Student: What is the target, and where does the binder sit?

Tutor: It is the thioredoxin domain of a peroxiredoxin from Nanoarchaeum equitans. A 90-residue minibinder lies against a strand, a helix and nearby loops. All structures and binding effects here come from computation, not measurement.

Student: The target reads: VVLGQKFPEVEVQTTHGRMRLPDHYRGKWFVLFSHPADFTPVCTTEFVEFARNYDKFKAMNTELIGLSIDQVFSHIKWIEWIKEKFNVEIPFPVIADDQGELARMLGMISPYKGTNTVRAVFIVDPEGYIRAMLYYPQETGRNIPEILRLVEALQT

The starting binder reads: GNPAEKLSLLDILTRFLAPFIKSGDEDAVDDEEFLREVRNAPNFKESGRIELLGKKGGPLSLEVDADDPDLTPERLLAKARKFMRDYANN

The opening round mutates the binder's D to W at position 11. How is that predicted to rank?

Tutor: Far below the start. In the first helix, D11 hydrogen-bonds to the backbone of target N143. W11 still bonds to that residue, but binder L7, L10 and T14 all lose contacts, suggesting that the big ring crowds the helix.

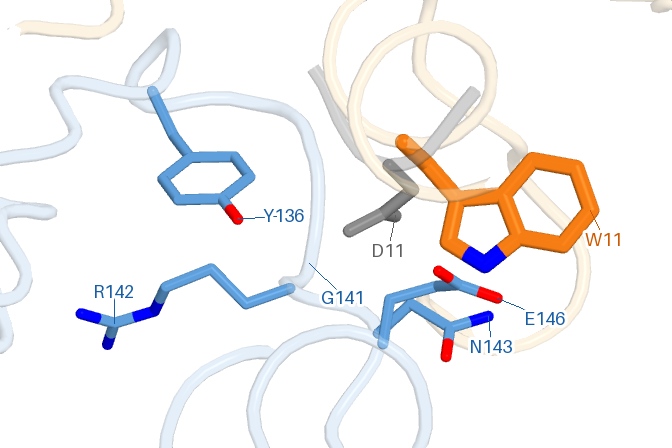
D to W at position 11 near target N143 and E146, with the old side chain gray, the new orange and the target blue. Here and below, any dashes link polar atoms that lie close in one sampled model; some don't hold up in repeat predictions, and the text doesn't count them.

Student: Is predicted binding weaker or stronger with L to I at position 10?

Tutor: Stronger, so it carries forward. In the same helix, L10 touches target L134, Y135 and Y136. I10 rests on Y136, while binder S8 reaches target P137. The differently branched shape may seat better.

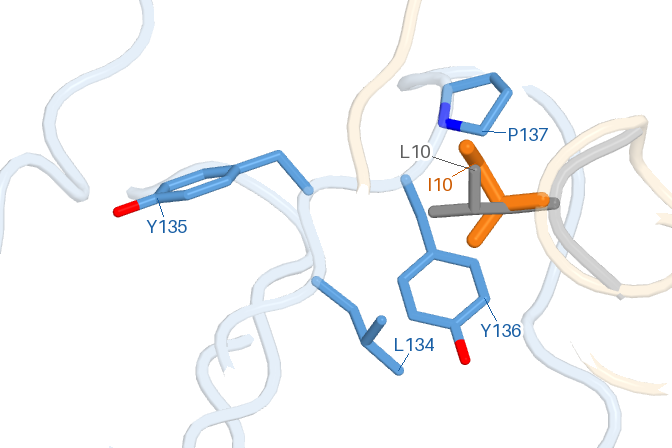
L to I at position 10, beside target Y136 and P137.

Student: With E to K at position 5 and D to K at position 11, would the modelled grip tighten?

Tutor: No, it loosens greatly. Loop residue 5 only grazed target N143 to begin with. K11 loses the backbone bond to N143, and binder T14 leaves target E146 and L150. Lysine cannot accept a hydrogen bond as aspartate does, a plausible though unisolated cause.

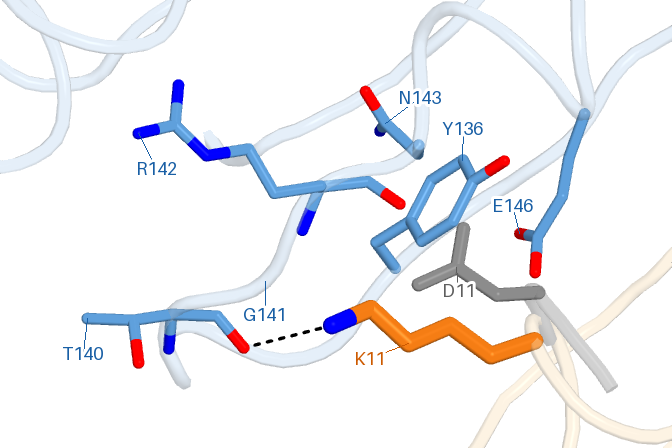
D to K at position 11, near target G141, N143 and E146.

Student: Would E to N at position 51 be expected to outcompete the best design so far?

Tutor: No, it would plausibly lose. This strand residue keeps its backbone pairing with target M133 and even adds target L3. The contacts don't explain the drop.

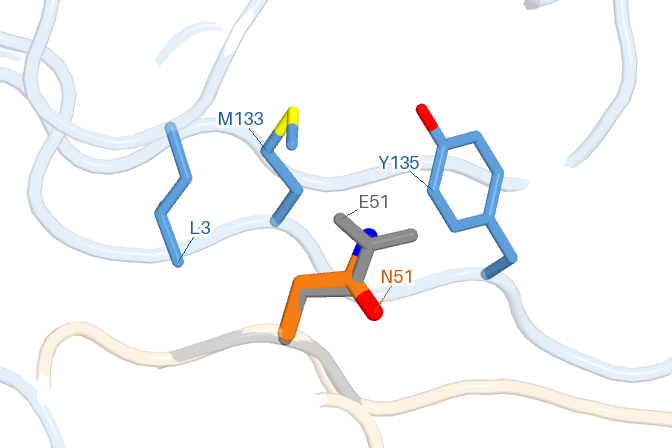
E to N at position 51, near target L3 and M133.

Student: Where do the predictions rank K to Q at position 82?

Tutor: About level. Neither residue, in the binder's third helix, has lasting contact with the target.

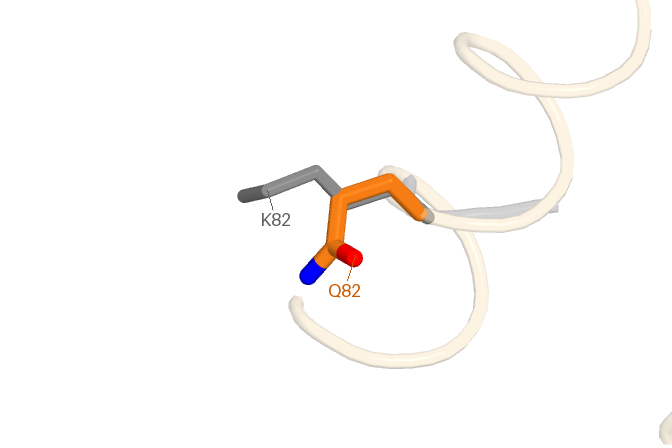
K to Q at position 82, with no target residue close enough to draw.

Student: Weaker or stronger in the model: E to D at position 5 with L to K at position 7?

Tutor: Neither. In the opening loop, D5 is clear of the target, and K7 trades packing on target N143 for a brush with T140. Binder R15 also loses its salt bridge to target E146, so those contacts seem dispensable here.

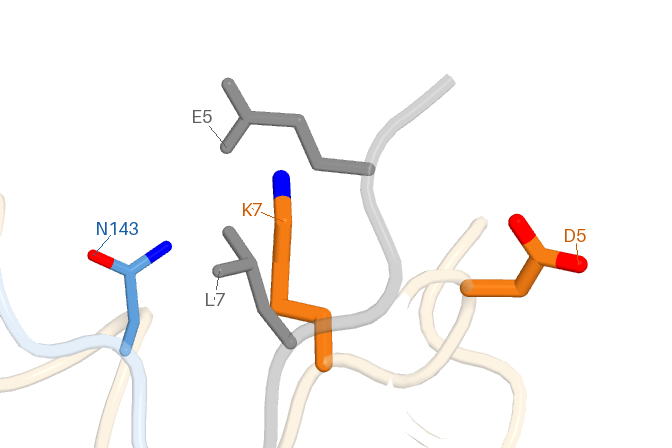
E to D at position 5 and L to K at position 7, near target N143.

Student: Would D to Y at position 11 with E to H at position 51 give a firmer predicted hold?

Tutor: No, a far weaker one. The complex cannot be placed reliably, so the fate of the bonds to target N143 and M133 is unknown. Another ring at position 11 is suspect, but either mutation could contribute.

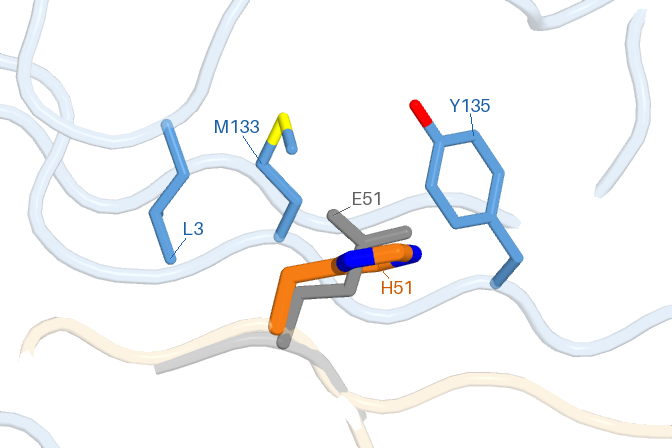
E to H at position 51, near target M133 and Y135.

Student: Should we expect A to F at position 18 with P to F at position 59 to win out?

Tutor: No, it is predicted to lose badly. Helix residue 18 adds target A153 to its contact with R149, but binder T14 comes off target E146 and L150, perhaps levered away by the ring. Strand residue 59 also loses target L3, so blame is uncertain.

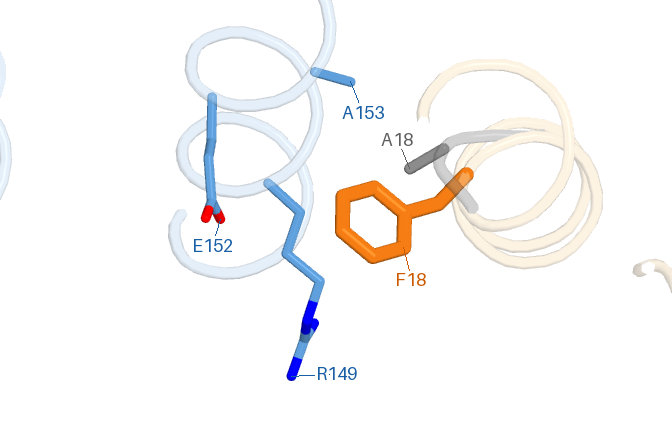
A to F at position 18, near target R149 and A153.

Student: What is the computed ranking for I to M at position 10 with T to I at position 14?

Tutor: Level with the best design so far. M10 keeps target Y136. Helix residue 14 stays on target E146 and exchanges L150 for L134 and Y136, while binder S8 leaves target P137. These hydrophobic replacements may simply redistribute the packing.

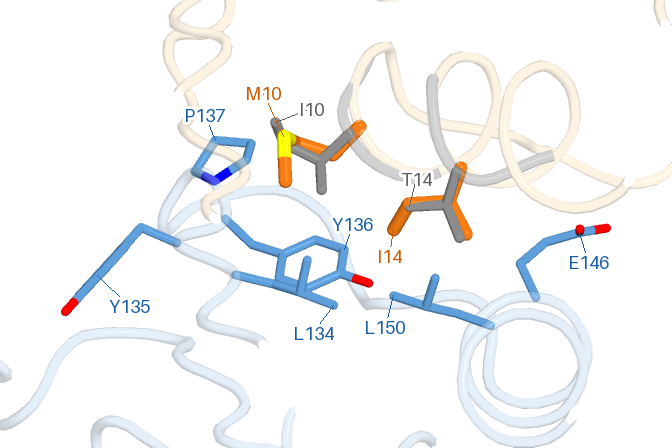
I to M at position 10 and T to I at position 14, near target L134, Y136 and L150.

Student: Does S to M at position 47 weaken or strengthen predicted binding?

Tutor: Neither. Both residues only skim target Y136 and P137 from a loop, so the longer chain apparently finds nothing to fill.

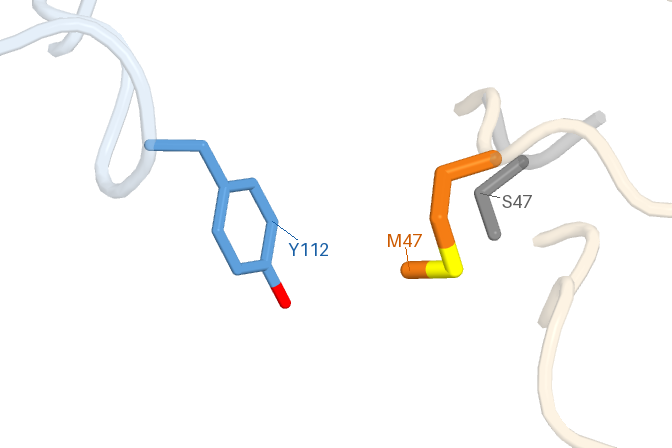
S to M at position 47, near target Y112.

Student: With F to M at position 44 and E to Q at position 46, is a firmer hold expected?

Tutor: Yes, and both mutations carry forward. Loop residue 44 stays off the target. Q46 keeps target P137 and sheds a negative charge close to target E139, although binder residues 43 and 46 lose hydrogen bonds to target T140. Less repulsion may help, but neither mutation is tested alone.

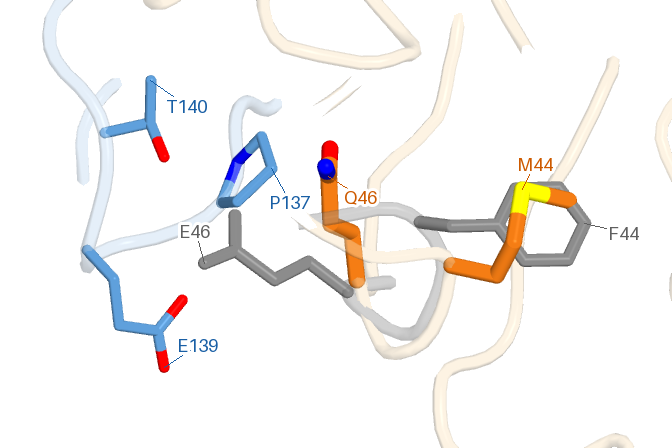
F to M at position 44 and E to Q at position 46, near target P137, E139 and T140.

Student: Would I to W at position 10 outcompete that design in the predictions?

Tutor: No, it falls far behind. W10 still touches target Y136 and P137, but binder S8 loses P137, and T14 loses target E146 and L150. The ring probably props the helix away.

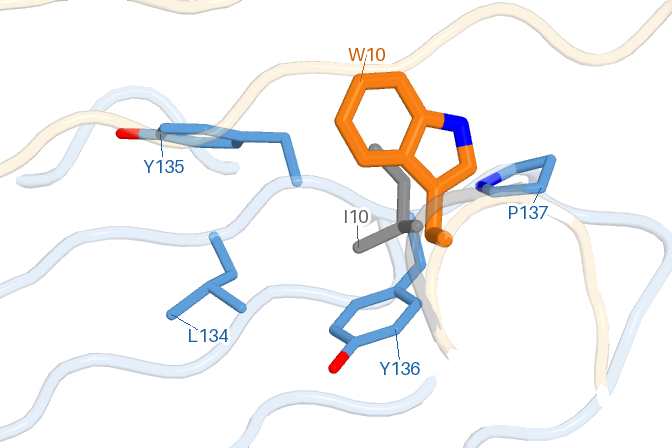
I to W at position 10, beside target Y136 and P137.

Student: How is P to S at position 3 with P to K at position 19 predicted to rank?

Tutor: Higher, becoming the best design so far. Neither position holds the target, before or after. Binder A18 gains target L150, while S8 and K22 lose target T140 and T156. Proline at 19 lacks the backbone hydrogen a helix normally uses, so replacing it may settle the first helix, though the loop mutation at 3 could matter too.

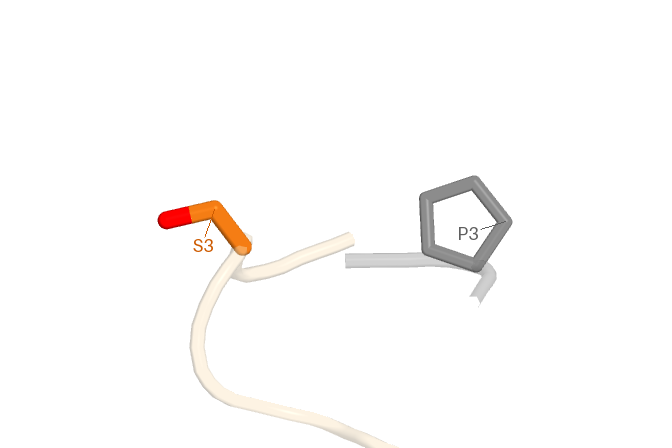
P to S at position 3, with the old binder laid onto the new pose and no target residue close enough to draw.

Student: Weaker or stronger, as computed: S to L at position 8 with E to D at position 51?

Tutor: Weaker. Loop residue 8 keeps target P137 and adds T140, but binder I10 loses P137. D51 preserves the pairing with target M133.

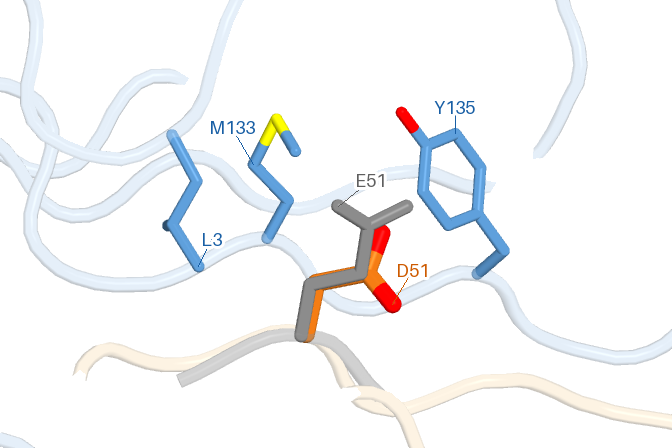
E to D at position 51, near target L3 and M133.

Student: Would E to D at position 51 alone hold more firmly in the model?

Tutor: No, about as firmly as before, with the same M133 contacts. That implicates L8 in the previous round, perhaps through crowding. Since D is tolerated and N fares worse, negative charge may help at 51.

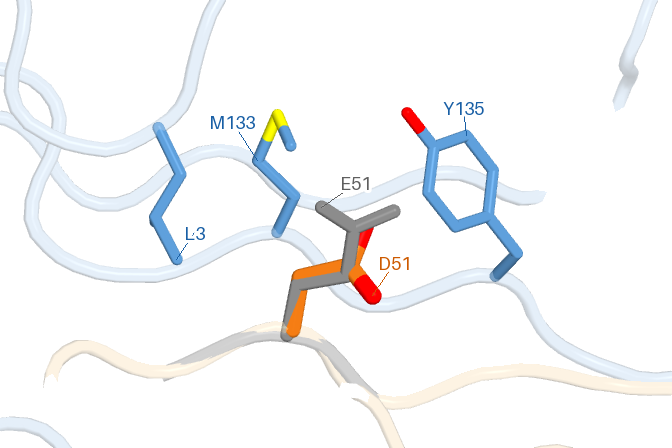
E to D at position 51 alone, near target M133 and Y135.

Student: Would I to F at position 10 with Q to E at position 46 be expected to beat the best design so far?

Tutor: No, it would plausibly lose. F10 keeps target Y136 and P137, but binder S8 loses P137. E46 regains its hydrogen bond to target T140 along with its charge. Ring bulk, that charge or both could be responsible.

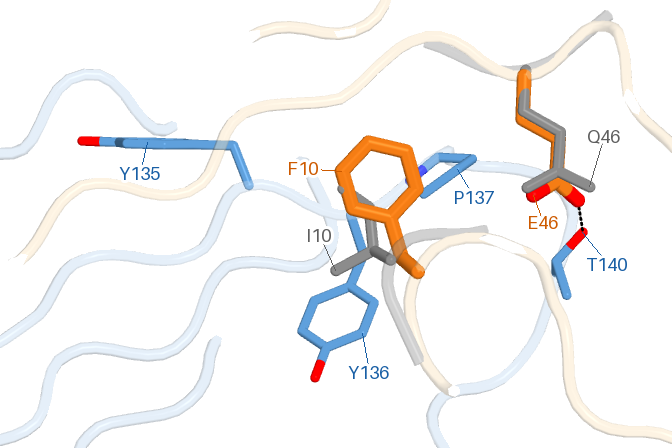
I to F at position 10 and Q to E at position 46, near target Y136, P137 and T140.

Student: Which design comes out best overall?

Tutor: The one carrying S3, I10, K19, M44 and Q46. It is predicted to bind far better than the start, with a confidently modelled interface: GNSAEKLSLIDILTRFLAKFIKSGDEDAVDDEEFLREVRNAPNMKQSGRIELLGKKGGPLSLEVDADDPDLTPERLLAKARKFMRDYANN

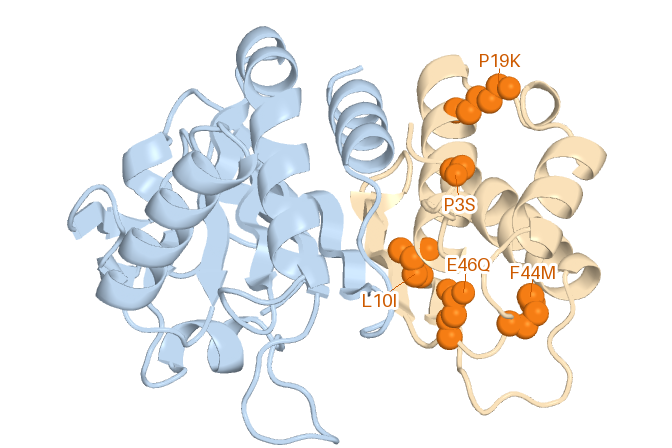
The whole final complex, with the target pale blue, the binder pale orange and side chains that differ from the start as orange spheres.

Student: So what does this target want from a binder?

Tutor: The predictions favor a strand and a helix working together. Binder residues 49 to 53 run along the target's strand, pairing backbones with Y135 and M133, preferably with an acidic side chain at 51.

In the helix, they favor a medium aliphatic residue such as I10 against target Y136 and P137, and D11 bonding to the backbone of target N143. Compact T14 and A18 lie on target L150, while R15 and K22 form salt bridges with target E146 and E152. Neutral Q46 near target E139 and a proline-free position 19 look helpful, though each arrives with another mutation.

Avoid tryptophan at 10 or 11, and be wary of other rings at 10, 11 and 18, lysine at 11 and leucine at 8. Extra bulk here often costs neighboring residues their modelled contacts.